The target is a bacterial transcription factor zinc-finger domain-containing protein.

Target sequence: MMVWKKVEAGTLPTEAPVKLWAGNGRGEPCTACEQPILKSQAEYEPQYDGRAPIRLHVGCHGLWEAERRRRGYLPDD

Starting nanobody, numbered sequentially rather than by an antibody scheme: QLQLVESGGGLVQAGGSMRLSCAASRNIYSYTVGWHRQAPGKQRELVAKIGLIGFEYADSVKGRFTISRDNTKNTVYLQMNSLKVEDTAVYYCAARSSRTGDDYWGQGTQVTVSS

The predicted pose of the binder on its target:
Amino acid sequence: MMVWKKVEAGTLPTEAPVKLWAGNGRGEPCTACEQPILKSQAEYEPQYDGRAPIRLHVGCHGLWEAERRRRGYLPDD
Amino acid sequence: QLQLVESGGGLVQAGGSMRLSCAASRNIYSYTVGWHRQAPGKQRELVAKIGLIGFEYADSVKGRFTISRDNTKNTVYLQMNSLKVEDTAVYYCAARSSRTGDDYWGQGTQVTVSS
Repeated sequence: MMVWKKVEAGTLPTEAPVKLWAGNGRGEPCTACEQPILKSQAEYEPQYDGRAPIRLHVGCHGLWEAERRRRGYLPDD
Repeated sequence: QLQLVESGGGLVQAGGSMRLSCAASRNIYSYTVGWHRQAPGKQRELVAKIGLIGFEYADSVKGRFTISRDNTKNTVYLQMNSLKVEDTAVYYCAARSSRTGDDYWGQGTQVTVSS
């Protein structure tokens, strides 16, 4: 439920990222759950023009994409 | 039909870097996309893939290769650093629909690492 609140507040964006990178965590806070993304954990980094990238645990990224889908923001494919 | 076109391959010295690109003919946002490679006399192997619910790198490329995607260009990249002779292979772009399970493959691009 933290993810939907952050989407509503604008802390997590609704638009698709321009670029997507993935790799190991670096100890920085997850934008969704606010806990560090440890080096032993996977990190997604959705990137946007004109704002700092957000950082997400794999699970948090999945919840964020699910919320975007529920709100109708994912493209058809 | 989804078409995938690789580019960026060629000859590079060991220790060098190269970036491969894969242009998709349409939106691949929800696809799992990635790169495989096949060296002469070997089976094709996964190099890296990225999807909405997970990603993977082959152990042999961790720390040296990075997969990324540009959603505005429907393009997937493989940044290859610290290249080794054993990285020599034909590299293939691949995409799998999460909705249908259908696989799509590019034609391949040759990467040759000389010592």

All structures and effects described here are computational predictions, judged at the binding interface, and none is measured.

Q: The first variant has tyrosine in place of Ser30, serine in place of Gly51 and aspartate in place of Ser97. In the starting binder, our first parent, Ser30 in CDR1 hydrogen-bonds to target Asp77, the backbone of Gly51 in CDR2 bonds to target Tyr44, and Ser97 in CDR3 has no lasting contact. Would these mutations change predicted binding?

A: Yes, it becomes far weaker, and the parent stays. The binder can no longer be placed reliably on the target. A side chain at position 51 may crowd the backbone's approach to target Tyr44, but any of the three mutations could be responsible.

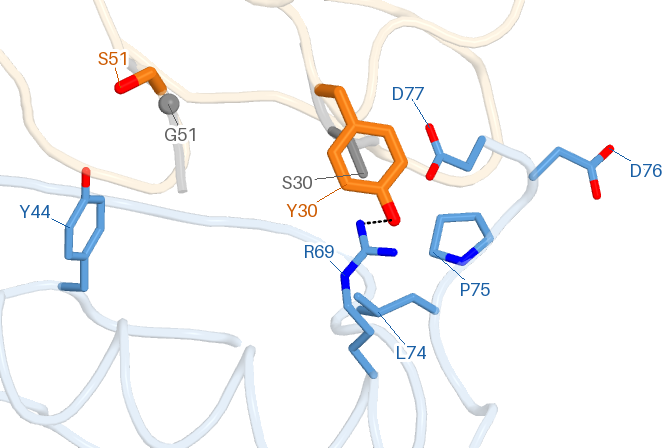
Tyrosine in place of Ser30 and serine in place of Gly51, with old side chains gray, new ones orange, and target residues including Tyr44 and Asp77 blue. In every panel, a dashed line is a polar contact in that particular model; the discussion ignores those that don't recur across predictions.

Q: In CDR2, Ile50 rests against target Leu20, Ala22 and Tyr44. Binder Leu52 touches target Glu65, and the backbones of Leu52 and Gly54 hydrogen-bond to target His61 and Tyr44, respectively. With tyrosine in place of Ile50, valine in place of Leu52 and alanine in place of Gly54, is the prediction better, worse or a tie?

A: Far worse, so the parent stands. No trustworthy binding arrangement emerges. Extra bulk at position 50 or 54 may disturb a close fit around target Tyr44, though the mutations cannot be judged separately.

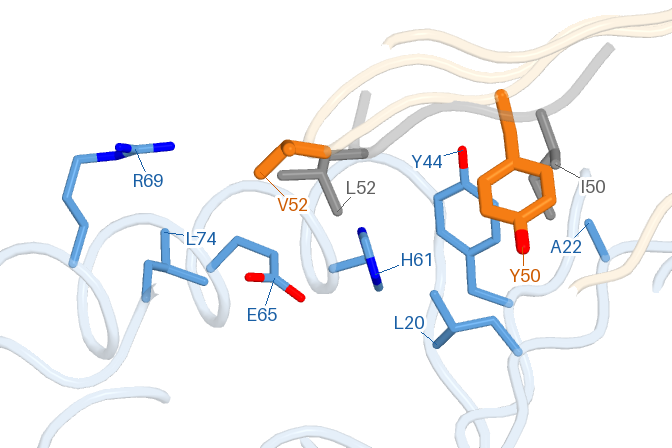
Valine in place of Leu52 and tyrosine in place of Ile50, with target Leu20, Tyr44, His61 and Glu65.

Q: Tyr29 in CDR1 nestles among target Ala16, Pro17, Glu65, Leu74 and Pro75, and hydrogen-bonds to Glu65 and Arg68. Briefly, what is the expected effect of arginine in place of Tyr29?

A: It is expected to diminish binding greatly, and is dropped. The complex is too uncertain to show new contacts. Arginine could in principle pair with target Glu65, but its flexible, charged chain probably cannot replace a flat ring tipped with a hydroxyl.

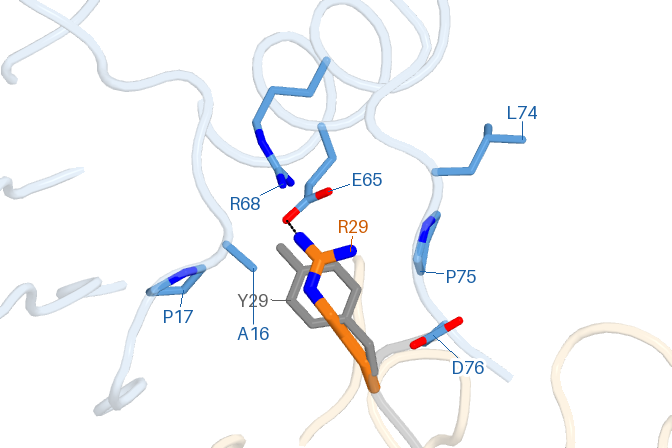
Arginine in place of Tyr29, with target Pro17, Glu65, Arg68 and Pro75.

Q: Ile53 in CDR2 only grazes target Tyr44 and Val58. Does valine in place of Ile53 leave predicted binding unchanged?

A: Yes, essentially, and the parent keeps isoleucine. Valine brushes the same residues, which suggests that the missing carbon contributes little.

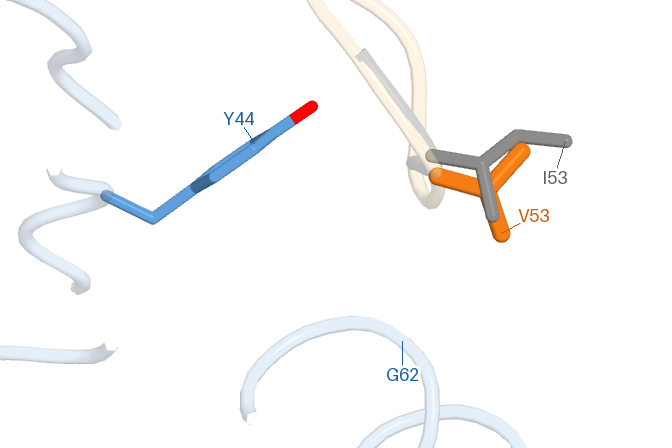
Valine in place of Ile53, with target Tyr44 and Gly62.

Q: Return to binder Ser30 and its hydrogen bond to target Asp77. With lysine in place of Ser30, is the binder predicted to become less sticky?

A: No, it is modelled as about equally sticky, so serine stays. Lysine lies against target Leu74 and hydrogen-bonds to the Pro75 backbone, while binder Arg99 gains a salt bridge to target Asp77. The new interactions seem merely to balance what is given up.

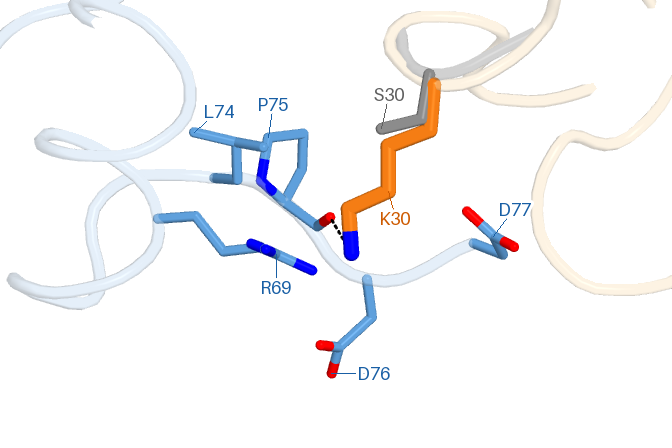
Lysine in place of Ser30, with target Leu74, Pro75 and Asp77.

Q: Binder Tyr29 sits against the target's Pro17 and Pro75 and bonds to both Glu65 and Arg68. Would glutamate in place of Tyr29 make the variant bind any differently from the parent?

A: Yes, far more weakly in the prediction, and tyrosine is retained. The variant has no dependable placement on the target. Since both charges fare badly here, the likely loss is the ring's packing together with its hydrogen bonds.

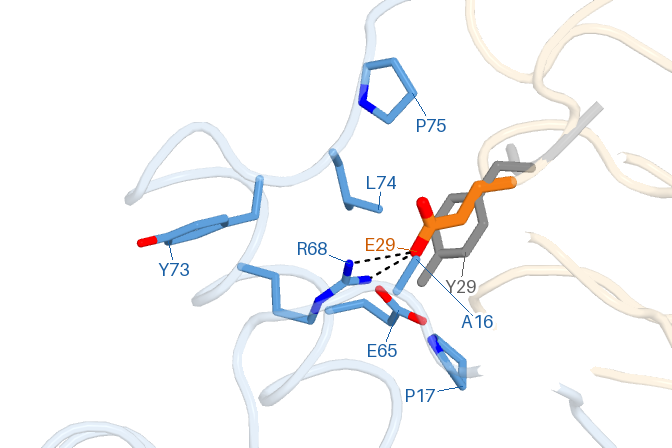
Glutamate in place of Tyr29, with target Pro17, Glu65, Arg68 and Pro75.

Q: Take tyrosine in place of Ile53, the CDR2 residue that skims target Tyr44 and Val58. Would you tag this variant better, worse or a tie?

A: Better in predicted binding, and it becomes the parent. The tyrosine settles against Gly62 in a target helix, where the lack of a side chain plausibly leaves room for a ring. Binder Arg99 also gains its salt bridge to target Asp77, although that appears in the tied Lys30 variant too.

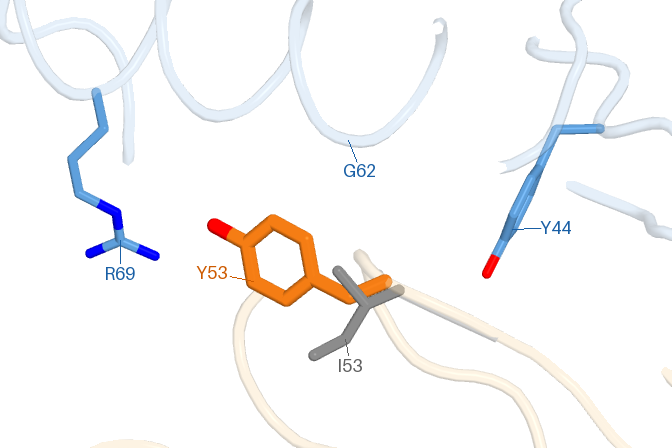
Tyrosine in place of Ile53, with target Tyr44, Gly62 and Arg69.

Q: Next door, binder Leu52 leans on target Glu65 and makes a backbone hydrogen bond to His61. What should we expect from tyrosine in place of Leu52?

A: Diminished binding is predicted, so leucine stays. Tyrosine keeps those contacts and reaches target Leu20, and binder Ser30 regains its bond to target Asp77. However, binder Asn27, Tyr29 and Tyr53 lose their packing against target Pro75, Glu65 and Gly62, respectively. The larger ring appears to fit at its neighbours' expense.

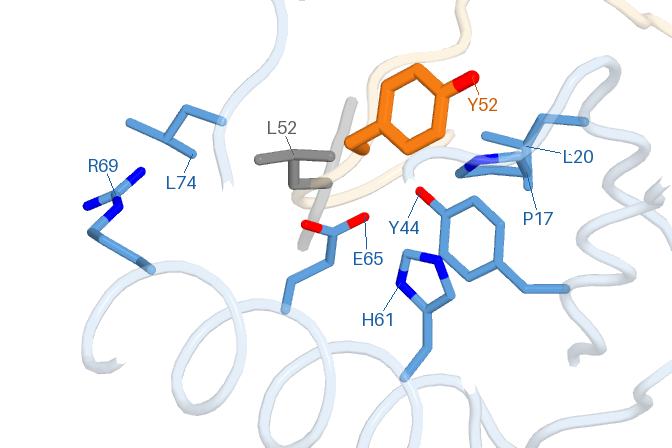
Tyrosine in place of Leu52, with target Leu20, His61 and Glu65.

Q: Asn27 in CDR1 rests on target Pro75. Is computed binding unchanged with tryptophan in place of Asn27?

A: Yes, more or less, and the mutation is not carried forward. Tryptophan lies against target Asp77 instead, and binder Arg99 loses its salt bridge to that residue. This looks like an even trade along the target's tail.

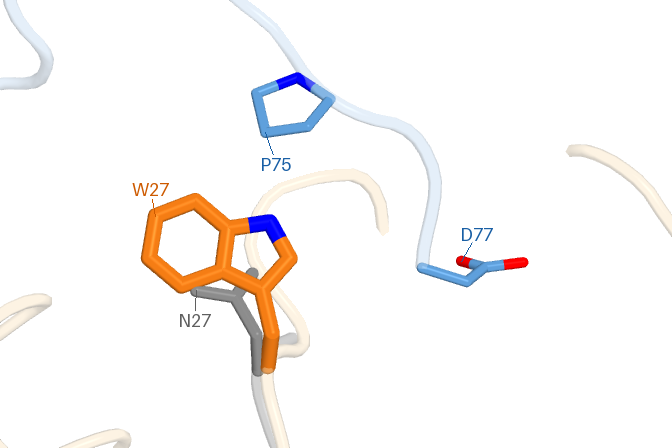
Tryptophan in place of Asn27, with target Pro75 and Asp77.

Q: In CDR2, the Gly54 backbone bonds to target Tyr44, Phe55 covers a target patch including Ala22, Gly23, Ala42, Tyr44 and Val58, and Tyr57 bonds to the target's Ala22 backbone. With tyrosine in place of Gly54, lysine in place of Phe55 and tryptophan in place of Tyr57, does the binder lose stickiness?

A: Yes, it is predicted to be far less sticky, and the parent stands. No reliable complex is found. Putting lysine's charge on a largely nonpolar patch is a plausible cause, but the added bulk on either side may matter too.

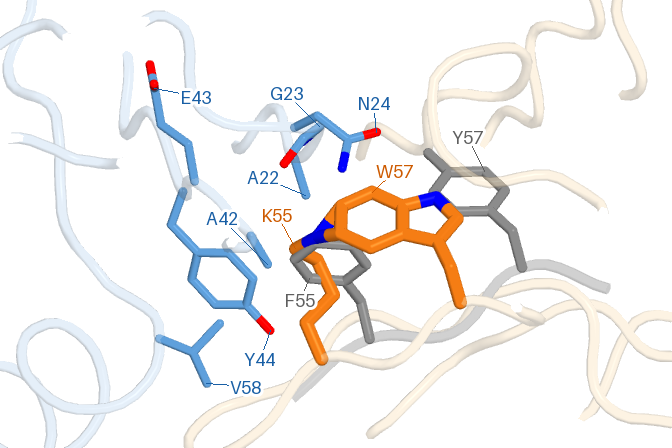
Lysine in place of Phe55 and tryptophan in place of Tyr57, with target Ala22, Ala42, Tyr44 and Val58.

Q: Binder Ser30 now only brushes target Arg69, Leu74, Pro75 and Asp77. Binder Leu52 still meets target His61 and Glu65, and Asp103 in CDR3 has no persistent contact. Would leucine in place of Ser30, isoleucine in place of Leu52 and leucine in place of Asp103 alter binding?

A: Yes, it is predicted to be stronger, and all three enter the parent. Ile52 keeps leucine's contacts and adds packing against target His61, while Leu30 touches the target only lightly and Leu103 makes no lasting contact. Binder Asn27 and Tyr53 lose their packing against target Pro75 and Gly62. Isoleucine's branching may suit the helix surface, but no single mutation can take the credit.

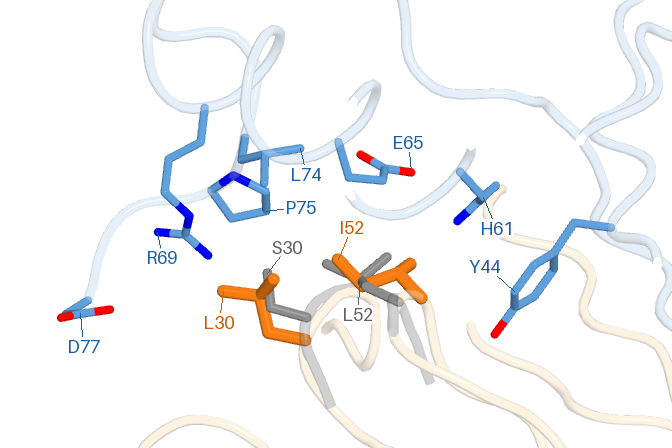
Isoleucine in place of Leu52 and leucine in place of Ser30, with target His61, Glu65, Leu74 and Pro75.

Q: Binder Phe55 spreads across target Ala22, Gly23, Ala42, Glu43, Tyr44 and Val58. How would you label methionine in place of Phe55: better, worse or tie?

A: Far worse in predicted binding, so phenylalanine stays. Methionine still touches target Ala22, Ala42 and Tyr44 and adds a backbone hydrogen bond to Tyr44, but loses Gly23, Glu43 and Val58. Being nonpolar seems insufficient here without the breadth of the ring.

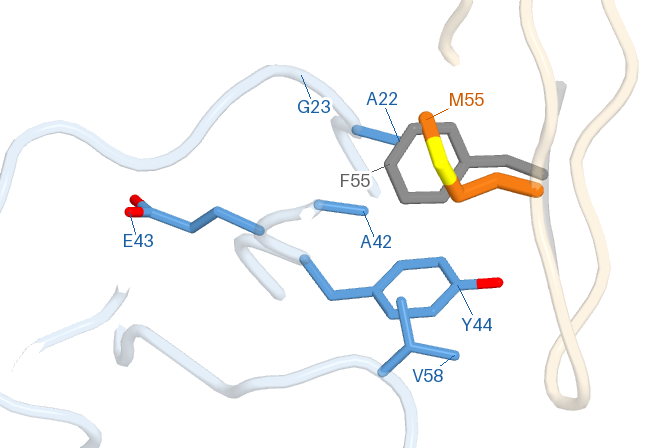
Methionine in place of Phe55, with target Ala22, Gly23, Ala42, Glu43, Tyr44 and Val58.

Q: Binder Leu30 grazes target Arg69, Leu74 and Pro75, the binder's Gly51 backbone bonds to target Tyr44, and its Ser97 has no regular partner. What is the expected effect of serine in place of Leu30, serine in place of Gly51 and aspartate in place of Ser97?

A: Binding is expected to fall sharply, and the parent is kept. The binder's position becomes uncertain. This variant shares Ser51 and Asp97 with the first one, and the glycine's direct contact makes position 51 the likelier suspect.

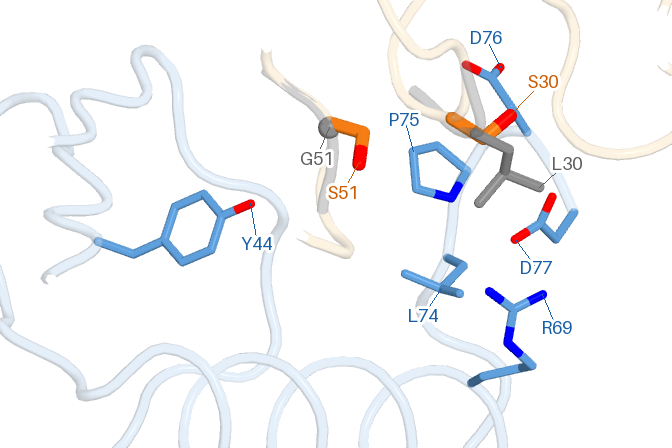
Serine in place of both Leu30 and Gly51, with target Tyr44, Arg69, Leu74 and Pro75.

Q: Tyr57 in CDR2 hydrogen-bonds to the backbone of target Ala22. Does glutamine in place of Tyr57 leave binding as it is?

A: No, predicted binding goes down, and tyrosine stays. Glutamine loses the bond and only just reaches target Asn24. New backbone hydrogen bonds link binder Phe55 to target Tyr44 and framework Ile67 to target Ala22. Yet binder Ile50 loses its packing against target Tyr44, as does Phe55 against target Glu43 and Val58, so Tyr57 may help seat the whole loop.

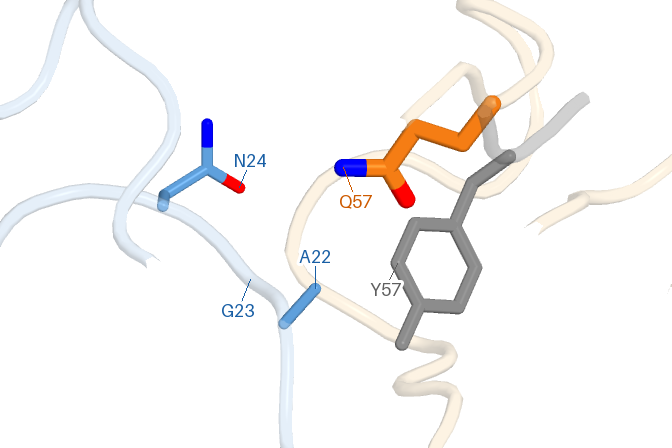
Glutamine in place of Tyr57, with target Ala22, Gly23 and Asn24.

Q: Binder Leu30 skims target Arg69, Leu74 and Pro75, binder Gly51 bonds to target Tyr44, and binder Tyr53 now lightly touches target Tyr44 and Arg69. With isoleucine in place of Leu30, alanine in place of Gly51 and valine in place of Tyr53, does the binder become less sticky?

A: Yes, much less sticky by prediction, and the variant is set aside. Its contacts cannot be read with confidence. Every variant replacing Gly51 has fared badly, suggesting that even a methyl group may not fit, although this position is never changed alone.

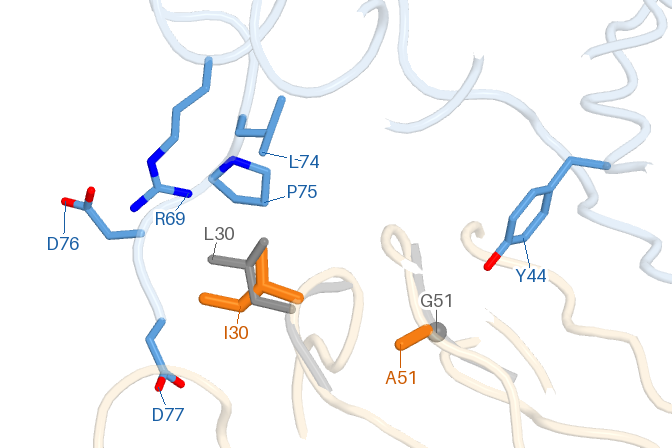
Isoleucine in place of Leu30 and alanine in place of Gly51, with target Tyr44, Arg69, Leu74 and Pro75.

Q: Tyr31 in CDR1 touches target Asp77 in the starting design but has no consistent contact in the current parent. Would aspartate in place of Tyr31 make any difference to binding?

A: Yes, it is predicted to strengthen binding, and the mutation is kept. Aspartate makes no consistent contact either, though neighbouring Leu30 now rests against target Leu74. CDR1 may settle differently, but the contacts do not clearly explain the gain.

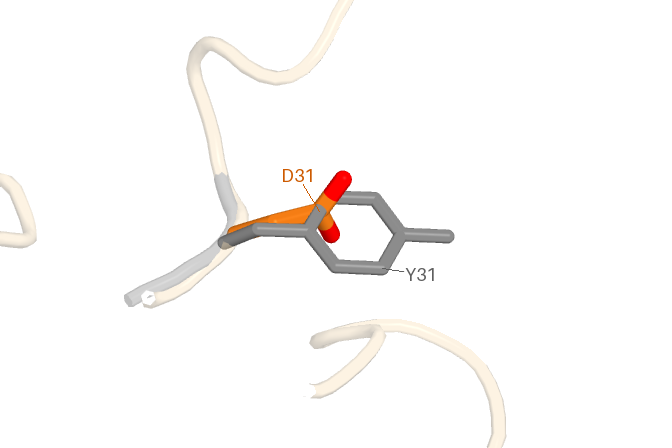
Aspartate in place of Tyr31, with no target residue near enough to be drawn.

The best design overall carries Leu30, Asp31, Ile52, Tyr53 and Leu103. It has a confidently modelled interface and is predicted to bind far better than the starting nanobody.

Final sequence: QLQLVESGGGLVQAGGSMRLSCAASRNIYLDTVGWHRQAPGKQRELVAKIGIYGFEYADSVKGRFTISRDNTKNTVYLQMNSLKVEDTAVYYCAARSSRTGDLYWGQGTQVTVSS

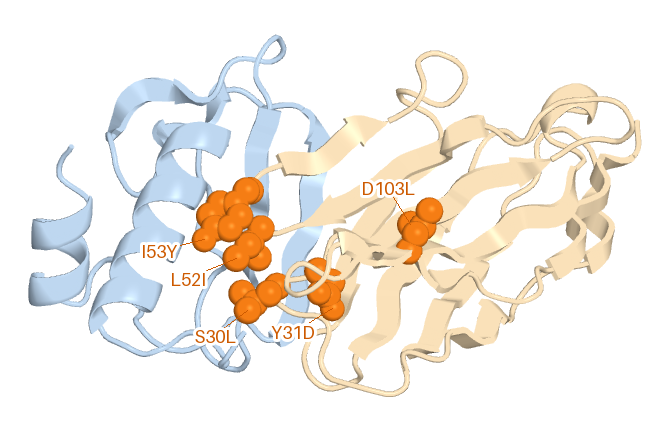
The whole final complex, with the target pale blue, the binder pale orange and side chains that differ from the start as orange spheres.

What, then, does this target want from a binder? The predictions favor tyrosine at binder position 29, bonding to target Glu65 and Arg68; phenylalanine at 55, covering the patch around target Ala22, Tyr44 and Val58; and tyrosine at 57, reaching the target's Ala22 backbone. Against the target helix, they favor a branched aliphatic residue at 52 and tyrosine at 53. They also favor aspartate over tyrosine at 31, for unclear reasons, while positions 27 and 30 tolerate some change.

Keeping binder Ile50, Gly51 and Gly54 is favored too, though that evidence comes only from combined mutations. Framework Thr66 and Arg69 through Thr72 lie along target Pro17 through Trp21, partly through backbone pairing, and their importance is untested. The predictions argue against a charge at 29, a bulky ring at 52, a flexible chain in place of the ring at 55 or 57 and, more tentatively, any side chain where the binder's glycines meet target Tyr44.